# Antibody Fv variants against a Bradyrhizobium DUF6894 domain-containing protein

Target, a DUF6894 domain-containing protein from Bradyrhizobium: MPRYFFDLLEGDILAVDEEGLELSSLRAVQAGAAKSLADMARDAVHSFPPATGQHNMAIEVRDVCGPLMQVKFSFEVERLRA

Starting Fv, numbered sequentially along each chain: VH: QVQLQESGPGLVKPSETLSLTCTVSGGSISSRSRTWGWIRQPPGKGLEWIGSIYSSGRTDYNPSLKSRVTISVDTSKNQFSLKMNSMTAADTAVYYCARVRLIRKSYTGNKYSELFDYWGQGTLVTVSS VL: QSALTQPPSVSGAPGQRVAISCTGSSANIGAGDYVHWYQQLPRTAPKLLIYGNKHRHSGVPDRFSGSQSGTSASLVITGLQPEDEADYFCQSYDDSLKAVVFGTGTKVTVL

Here is the predicted structure of the unmutated complex.
């Protein structure tokens, strides 16, 4: 079955998935990447500095032929009063 | 073919600041996705991670050392550096610089792992009066 | 009270199999943090051998293999050679300490 790799992109960090997972559909691939990002976003919320503007994360999915899709998460806090 | 080379003083007096530099060759220190680290090894003992610096200048430090450690990058010289304040005899060790690779498990939340795929030869730093 | 504990030494004759354990806890290996292995030949810097529990680094002979189960990991050397005489360190990340941690180290002696 096809094997897909789920690399993490967070700011200037690239963490490479060296194992990958065998999945039978692109829907399962997309759902897995989205779930991973949601879990990371939930865990990272308490680590965001107060008053910072933006935090971006993405999962880049690869197969044996190379990059296939990116699933992105963007968190932004805008202070409307000084 | 990336190569790393530590340089700096071999002797430091107690309470003074250690300053070491790692020169990178065979690759650019400012390449995106590149992370660099410092590890030390007291003579005849094990390894201790000091900290890591990312291409953006962001740093992660060993919490046991964080209050006295600073790691920085000089892209114009293709170098990164370690400063460690308030040196004591317990800080006598061989100091290594290393290139960091980051890997992760599929589907595993926010975990990724640092590993050190290229090391400098190490430089002995002795803290003595 | 090291986060990752290894036997101080193991030995074997040429051609034999030796195994090196790396015993961690639920705060590191048991939490799913990867284990990496380094070889340190006498008077040299460590070199990466195994990463991500089981992947051999480029140029590492296939007689070196790694595995992980539960809170522990193992490095196995089959067909032991005289040049394998070195210190071996495991490495992971400890969630409680918030730090990269190395094992206590194992000296492999070839008889």
């Amino acid at each position: 079955m096809p094997r897909y790799f789920f690399d993490l992109l967070e700011g200037d960090i690239l963490a490479v998935d060296e194992e990958g997972l065998e999945l039978s559909s692109l829907r399962a691939v997309q759902a897995g990447a989205a779930k991973s990002l949601a879990d990371m976003a939930r865990d990272a919320v308490h680590s965001f500095p107060p008053a910072t503007g933006q935090h971006n994360m993405a999962i880049e999915v690869r197969d044996v032929c190379g990059p296939l899709m990116q699933v992105k998460f963007s968190f932004e806090v805008e202070r409307l009063r000084a | 073919q990336v190569q790393l080379q530590e340089s700096g003083p071999g002797l430091v007096k107690p309470s003074e600041t250690l300053s070491l530099t790692c020169t990178v060759s065979g690759g650019s220190i400012s390449s995106r996705s590149r992370t660099w680290g410092w590890i030390r090894q007291p003579p005849g003992k094990g390894l201790e991670w000091i900290g890591s610096i990312y291409s953006s200048g962001r740093t992660d430090y060993n919490p046991s050392l964080k209050s006295r450690v600073t790691i920085s990058v000089d892209t114009s010289k293709n170098q990164f550096s370690l400063k460690m304040n308030s040196m004591t005899a317990a800080d006598t060790a061989v100091y290594y610089c290393a290139r960091v690779r980051l890997i992760r498990k599929s589907y595993t939340g926010n975990k990724y792992s640092e590993l050190f795929d290229y090391w400098g030869q190490g430089t002995l730093v002795t803290v003595s009066s | 009270q090291s986060a990752l504990t290894q036997p101080p030494s193991v030995s074997g004759a040429p051609g034999q199999r030796v195994a090196i354990s790396c015993t961690g806890s639920s705060a590191n290996i048991g939490a799913g943090d990867y284990v990496h292995w380094y070889q340190q030949l006498p008077r040299t810097a460590p070199k990466l051998l195994i990463y991500g529990n089981k992947h051999r680094h480029s140029g590492v002979p296939d007689r070196f293999s790694g595995s992980q189960s539960g809170t522990s990991a193992s490095l196995v050397i089959t067909g032991l050679q005289p040049e394998d005489e070195a210190d071996y360190f495991c490495q992971s990340y400890d969630d409680s300490l918030k730090a990269v941690v190395f094992g206590t180290g194992t000296k492999v002696t070839v008889l």

All structures and effects below come from computational prediction, and real binding may differ.

## Heavy L102N, I103F and S106K

Combining L102N, I103F and S106K in heavy CDR-H3 is predicted to weaken binding. In the starting design, heavy Leu102 rests on target Leu14 and Ala15 and pairs its backbone with Val16, in a target strand. Heavy Ile103 lies against target Glu18, and heavy Ser106 hydrogen-bonds to target Asp17 and the Gly20 backbone. The variant cannot be placed reliably, so its contacts are unknown. The starting design remains the incumbent, the best so far.

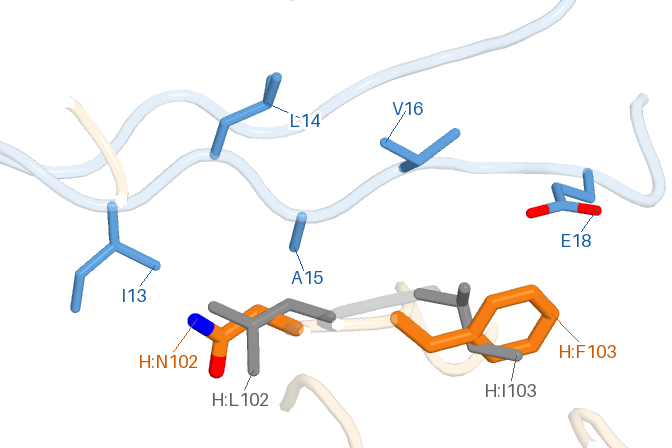
Heavy L102N and I103F near target Leu14, Ala15, Val16 and Glu18, with old side chains gray, new ones orange and target residues blue. Only one of the repeated predictions is pictured each time, with dashes for its possible hydrogen bonds; some don't hold up in repeat predictions, and the text doesn't count them.

## Heavy I103G, N110F and Y112L

With heavy I103G, N110F and Y112L, predicted binding is greatly reduced. The original residues contact target Glu18, Met40 and the Ile13/Ala15 pair, respectively. Glycine removes a side chain and may loosen the loop, while the other substitutions reshape its contact surface, but without a dependable pose the cause stays open.

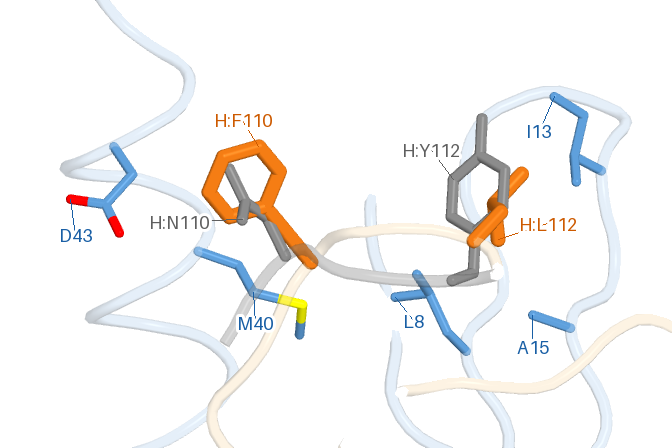
Heavy Y112L and N110F with target Leu8, Ile13, Ala15, Met40 and Asp43.

## Heavy S33N

Heavy S33N, in CDR-H1, leaves predicted binding essentially unchanged. Serine and asparagine both sit against target Leu14, whose nonpolar side chain offers the amide no hydrogen-bond partner. The substitution is not kept.

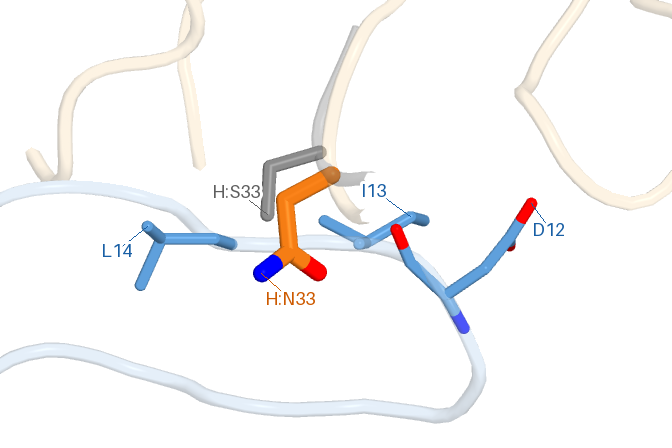
Heavy S33N beside target Asp12, Ile13 and Leu14.

## Heavy S31R and T108S

The variant carrying heavy S31R and T108S is a better predicted binder and becomes the incumbent. Position 31, in CDR-H1, has no persistent target contact as either residue. Position 108, in CDR-H3, shifts from grazing target Ser36 to grazing Asp39 and Asp43 on the same helix. Added positive charge might suit this acidic surface, but such faint contacts do not explain the gain.

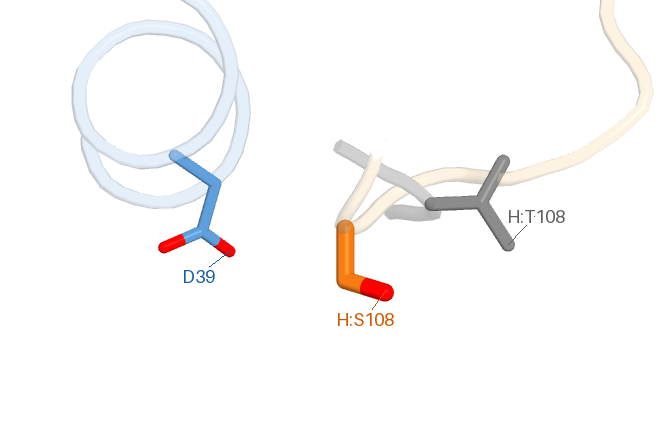
Heavy T108S next to target Asp39.

## Heavy R34G, I103L and G109S

Together, heavy R34G, I103L and G109S are predicted to be advantageous, and all are carried forward. Heavy position 34 stays out of regular contact, Leu103 lies against target Glu18 as isoleucine did, and Ser109 brushes target Met40 as glycine did. Elsewhere, heavy Tyr54 gains contact with target Asp12, while heavy Arg101 loses its salt bridge to Glu18. The benefit may come from loop conformation and cannot be assigned to one substitution.

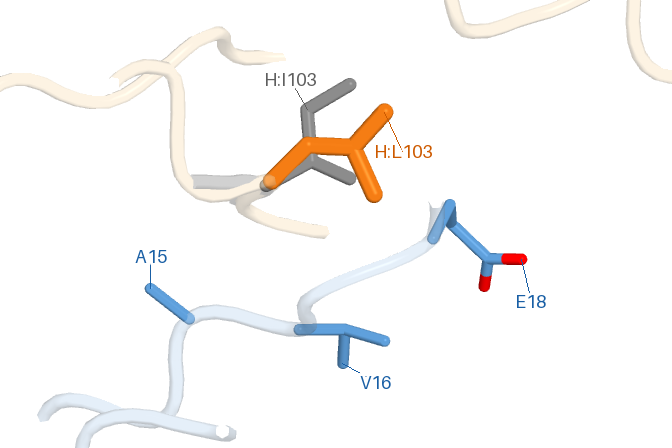
Heavy I103L with target Ala15, Val16 and Glu18.

## Light Y34F, Y51W and G52S

Light Y34F, Y51W and G52S have a negative predicted effect. Local contacts hardly change: light position 34 still skims target Glu19, framework position 51 still meets Glu18, and position 52 has no lasting partner. Heavy Ser55 and Ser56, however, lose backbone hydrogen bonds with target Asp12, suggesting that the substitutions, perhaps through the larger tryptophan ring, shift the Fv's seating.

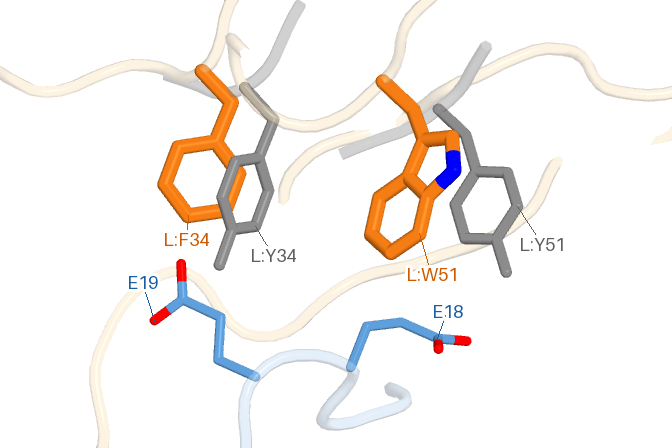
Light Y51W and Y34F beside target Glu18 and Glu19.

## Heavy Y107K and S108W

Heavy Y107K with S108W gives a poorer predicted binder. In the incumbent, heavy Tyr107 lies against target Phe6, Asp17 and Leu21 and hydrogen-bonds to Asp17, Gly20 and Ser36. Lysine keeps much of this and forms a salt bridge with target Glu19, but loses the Asp17 hydrogen bond. Heavy Trp108 leaves target Asp39 for Gly32, Lys35 and Ser36, and light Tyr34 gains a hydrogen bond to Glu19. These additions evidently fail to offset the loss of the aromatic ring, the bulk at 108, or both.

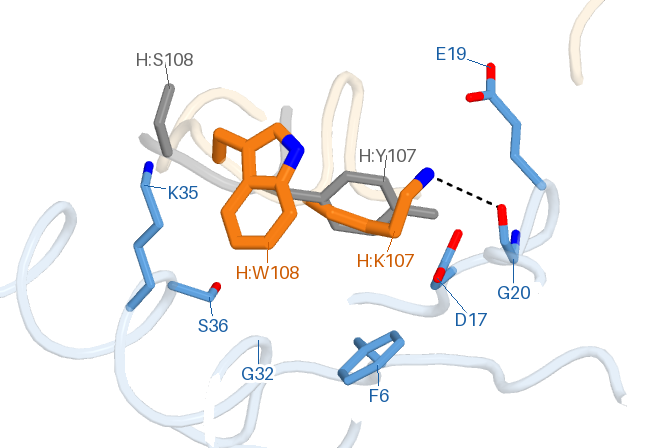
Heavy Y107K and S108W among target Phe6, Asp17, Glu19, Gly20, Gly32, Lys35 and Ser36.

## Heavy R31K, L103V and Y107D

Predicted binding falls with heavy R31K, L103V and Y107D. The Fv adopts a different pose, in which heavy Lys31 forms a salt bridge with target Asp43 and heavy Val103 leaves Glu18 to skim Asp12, Ile13 and Leu14. Heavy Asp107 retains none of the tyrosine's contacts. A short, negative side chain is plausibly ill suited to a site combining nonpolar residues with target Asp17, though its effect is not isolated.

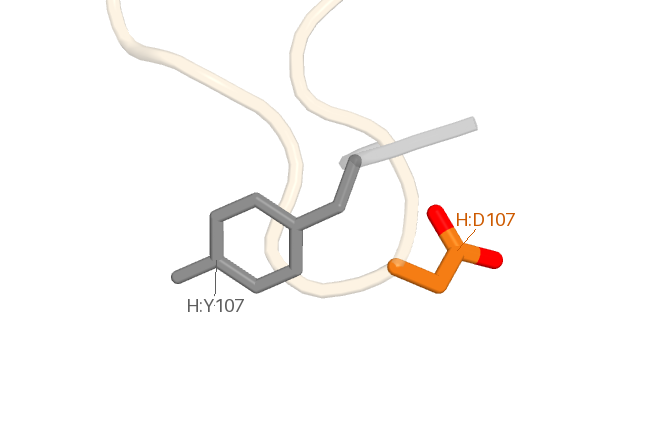
Heavy Y107D, with the old binder laid onto the new pose and no target residue close enough to draw.

## Heavy S108W

On its own, heavy S108W is predicted to be damaging. Tryptophan contacts target Asp39 just as serine does, so the contacts give no explanation. Both variants with Trp108 fall behind the incumbent, which suggests that a small polar residue fits better beside this helix.

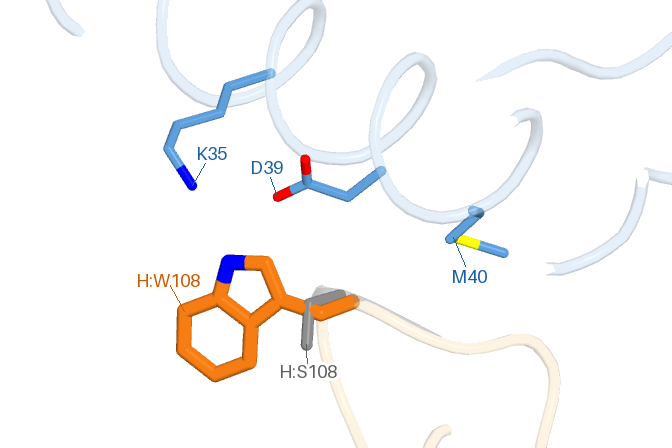
Heavy S108W near target Lys35, Asp39 and Met40.

## Heavy R31S, L102A and R104M

Heavy R31S, L102A and R104M are predicted to weaken binding greatly. Heavy position 31 remains without a regular partner, and Ala102 keeps target Ala15 but loses Ile13. Heavy Met104 preserves most of the arginine's packing, yet cannot reproduce its hydrogen bonds to target Ser36 and the Phe6 backbone. Heavy Tyr107 also loses target Asp17, and heavy Ser55 its bond to Asp12.

Backbone pairing with target Val16 survives, and heavy Arg58 and Asn110 gain contacts with Asp12 and Met40, respectively. Loss of the arginine's polar anchoring is a likely contributor, although the other substitutions may share the cost.

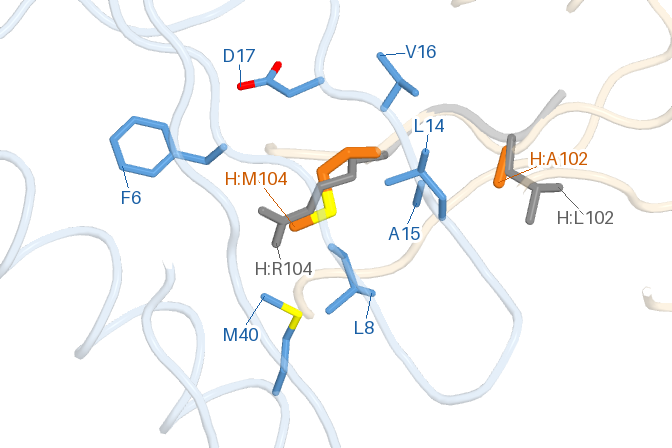
Heavy R104M and L102A with target Phe6, Leu8, Leu14, Ala15, Val16, Asp17 and Met40.

## Heavy S109V and Y112H

The pair heavy S109V and Y112H is predicted to be tolerated, with no clear change. Heavy Val109 only brushes target Met40 and Asp43. Heavy Tyr112 covered target Leu8, Ile13 and Ala15 and hydrogen-bonded to Glu10, whereas the smaller histidine just reaches Ala15. Heavy Tyr54 and Ser56 also lose interactions with target Asp12, and heavy Leu103 with Glu18. Why these losses cost so little is unclear, and the incumbent stays.

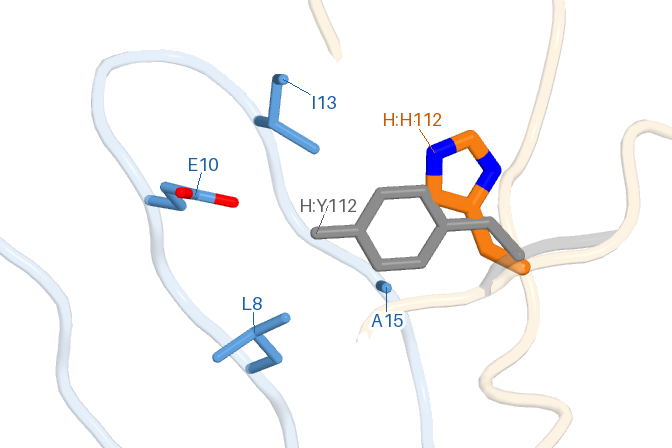
Heavy Y112H beside target Leu8, Glu10, Ile13 and Ala15.

## Heavy L102Y

Heavy L102Y reduces predicted binding. Like leucine, tyrosine lies on target Ile13 and Ala15 and pairs its backbone with Val16, but heavy Ser55 loses its backbone hydrogen bond with target Asp12. The larger ring may nudge CDR-H2 out of position. Since the asparagine and alanine variants also fell behind, albeit with other substitutions, a medium-sized aliphatic side chain appears preferable.

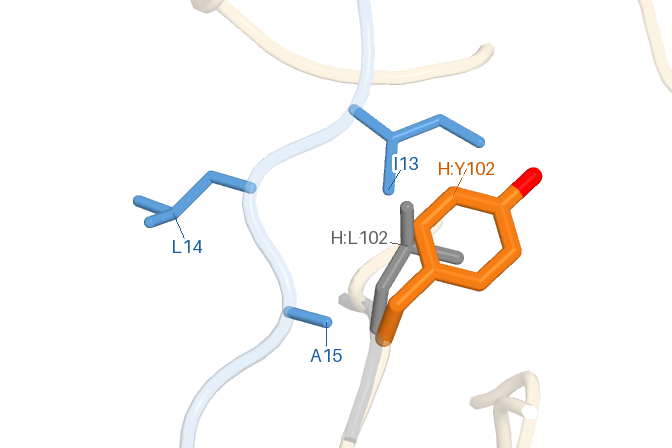
Heavy L102Y against target Ile13, Leu14 and Ala15.

## Heavy N110H

Heavy N110H is predicted to strengthen binding and joins the incumbent. Asparagine only grazed target Glu10 and Met40. Histidine settles against Met40 and hydrogen-bonds to Glu10 and Asp43, with a further backbone hydrogen bond to Asp43, while heavy Arg104 loses contact with target Asp7. The imidazole probably succeeds by offering a flat face to the methionine and polar nitrogens to the carboxylates, linking a target strand to the helix.

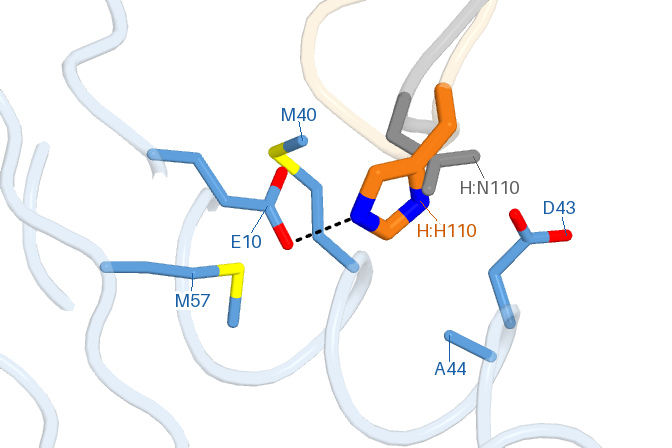
Heavy N110H among target Glu10, Met40, Asp43, Ala44 and Met57.

## Heavy R101A and H110G, light Y51L

The predicted effect of heavy R101A and H110G with light Y51L is strongly negative. In the incumbent, heavy Arg101 only skims target Val16, light Tyr51 meets Glu18, and heavy His110 links Glu10, Met40 and Asp43. No trustworthy pose emerges for the variant. Removing the imidazole is a probable cause, though it seems unlikely to be the only one.

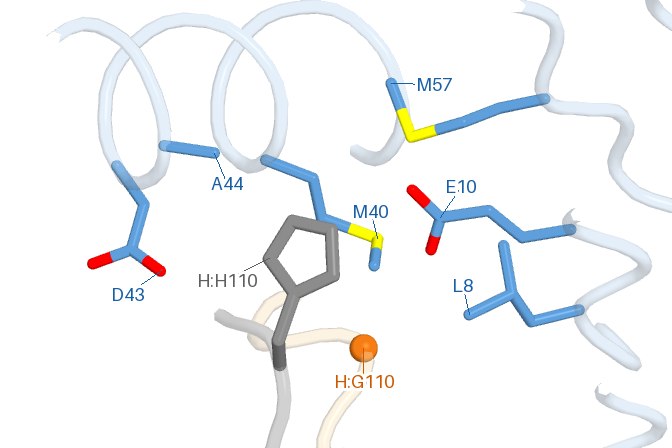
Heavy H110G, laid onto the earlier design's pose, with target Leu8, Glu10, Met40, Asp43, Ala44 and Met57.

## Heavy R101H, L103R and S109T

Heavy R101H, L103R and S109T yield a much poorer predicted binder. Heavy His101 rests on target Val16, which position 103 gives up as Arg103 forms salt bridges with Glu18 and Glu19. Heavy Ser33 and Leu102 gain contacts with target Leu14 and Ile13, respectively. Heavy Thr109, however, only brushes target Asp43, where serine sat closely, and heavy His110 loses a hydrogen bond to that residue. The new charge pairs may be poor compensation for a disturbed helix contact.

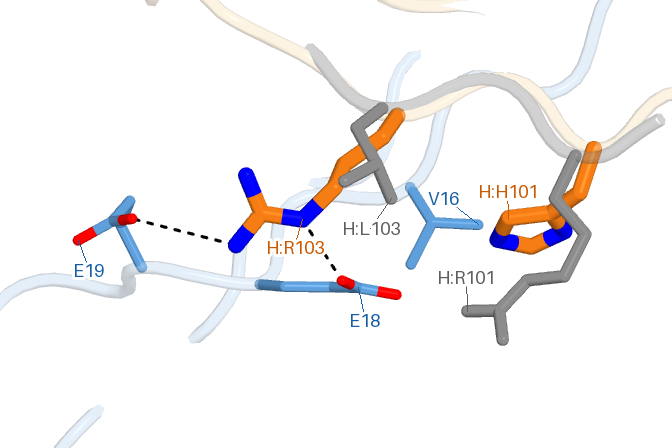
Heavy L103R and R101H near target Val16, Glu18 and Glu19.

## Heavy S56N

Predicted binding is reduced by heavy S56N, in CDR-H2. Serine engages target Asp12 through side-chain and backbone hydrogen bonds. Asparagine loses these and leans on Ile13 instead, while heavy Tyr112 gains a hydrogen bond to target Glu10. The short hydroxyl probably matches this target loop better than the longer amide.

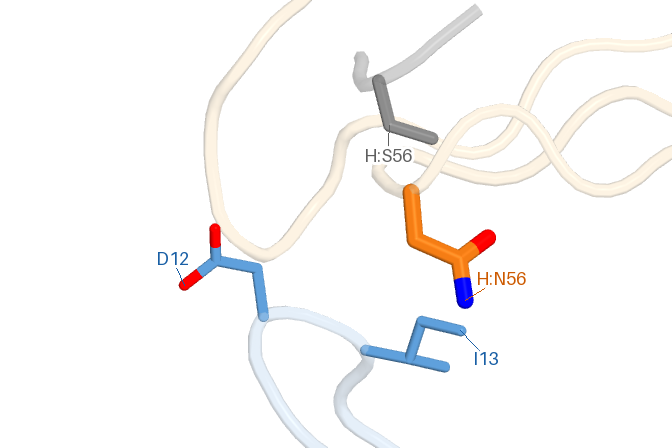
Heavy S56N beside target Asp12 and Ile13.

## Final design and the target's preferences

The best design carries heavy S31R, R34G, I103L, T108S, G109S and N110H, with the light chain unchanged. It is a far better predicted binder than the start, and its interface is modelled with confidence.

Final Fv: VH: QVQLQESGPGLVKPSETLSLTCTVSGGSISRRSGTWGWIRQPPGKGLEWIGSIYSSGRTDYNPSLKSRVTISVDTSKNQFSLKMNSMTAADTAVYYCARVRLLRKSYSSHKYSELFDYWGQGTLVTVSS VL: QSALTQPPSVSGAPGQRVAISCTGSSANIGAGDYVHWYQQLPRTAPKLLIYGNKHRHSGVPDRFSGSQSGTSASLVITGLQPEDEADYFCQSYDDSLKAVVFGTGTKVTVL

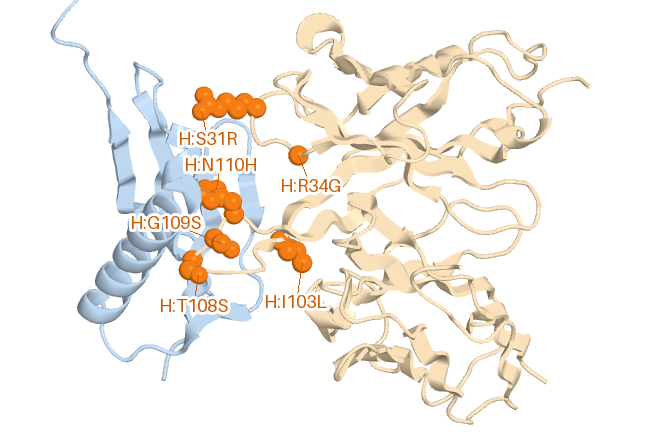
The final complex, with the target pale blue, the binder pale orange and side chains that differ from the start shown as orange spheres.

The predictions favor a heavy CDR-H3 that pairs with the target strand at Val16 through the backbones of positions 102 and 104. They favor leucine at heavy 102 and 103, arginine at 104 to reach target Ser36 and the Phe6 backbone, and tyrosine at 107 against Phe6, Asp17 and Leu21. Toward the target helix, the preference is for serine at heavy 108 and histidine at 110, spanning Glu10, Met40 and Asp43. At target Asp12, it is for the small hydroxyl of heavy Ser56. Heavy Arg32, Tyr54, Ser109 and Tyr112, with light Tyr51 and His55, complete the modelled interface.

Single substitutions give the firmest evidence, supporting heavy His110 and disfavoring Tyr102, Trp108 and Asn56. The other preferences rest on combined changes. The predictions also discourage trading fitted packing and hydrogen bonds for charge pairs: although this surface is acidic, every variant that gains a salt bridge is a poorer predicted binder than its incumbent.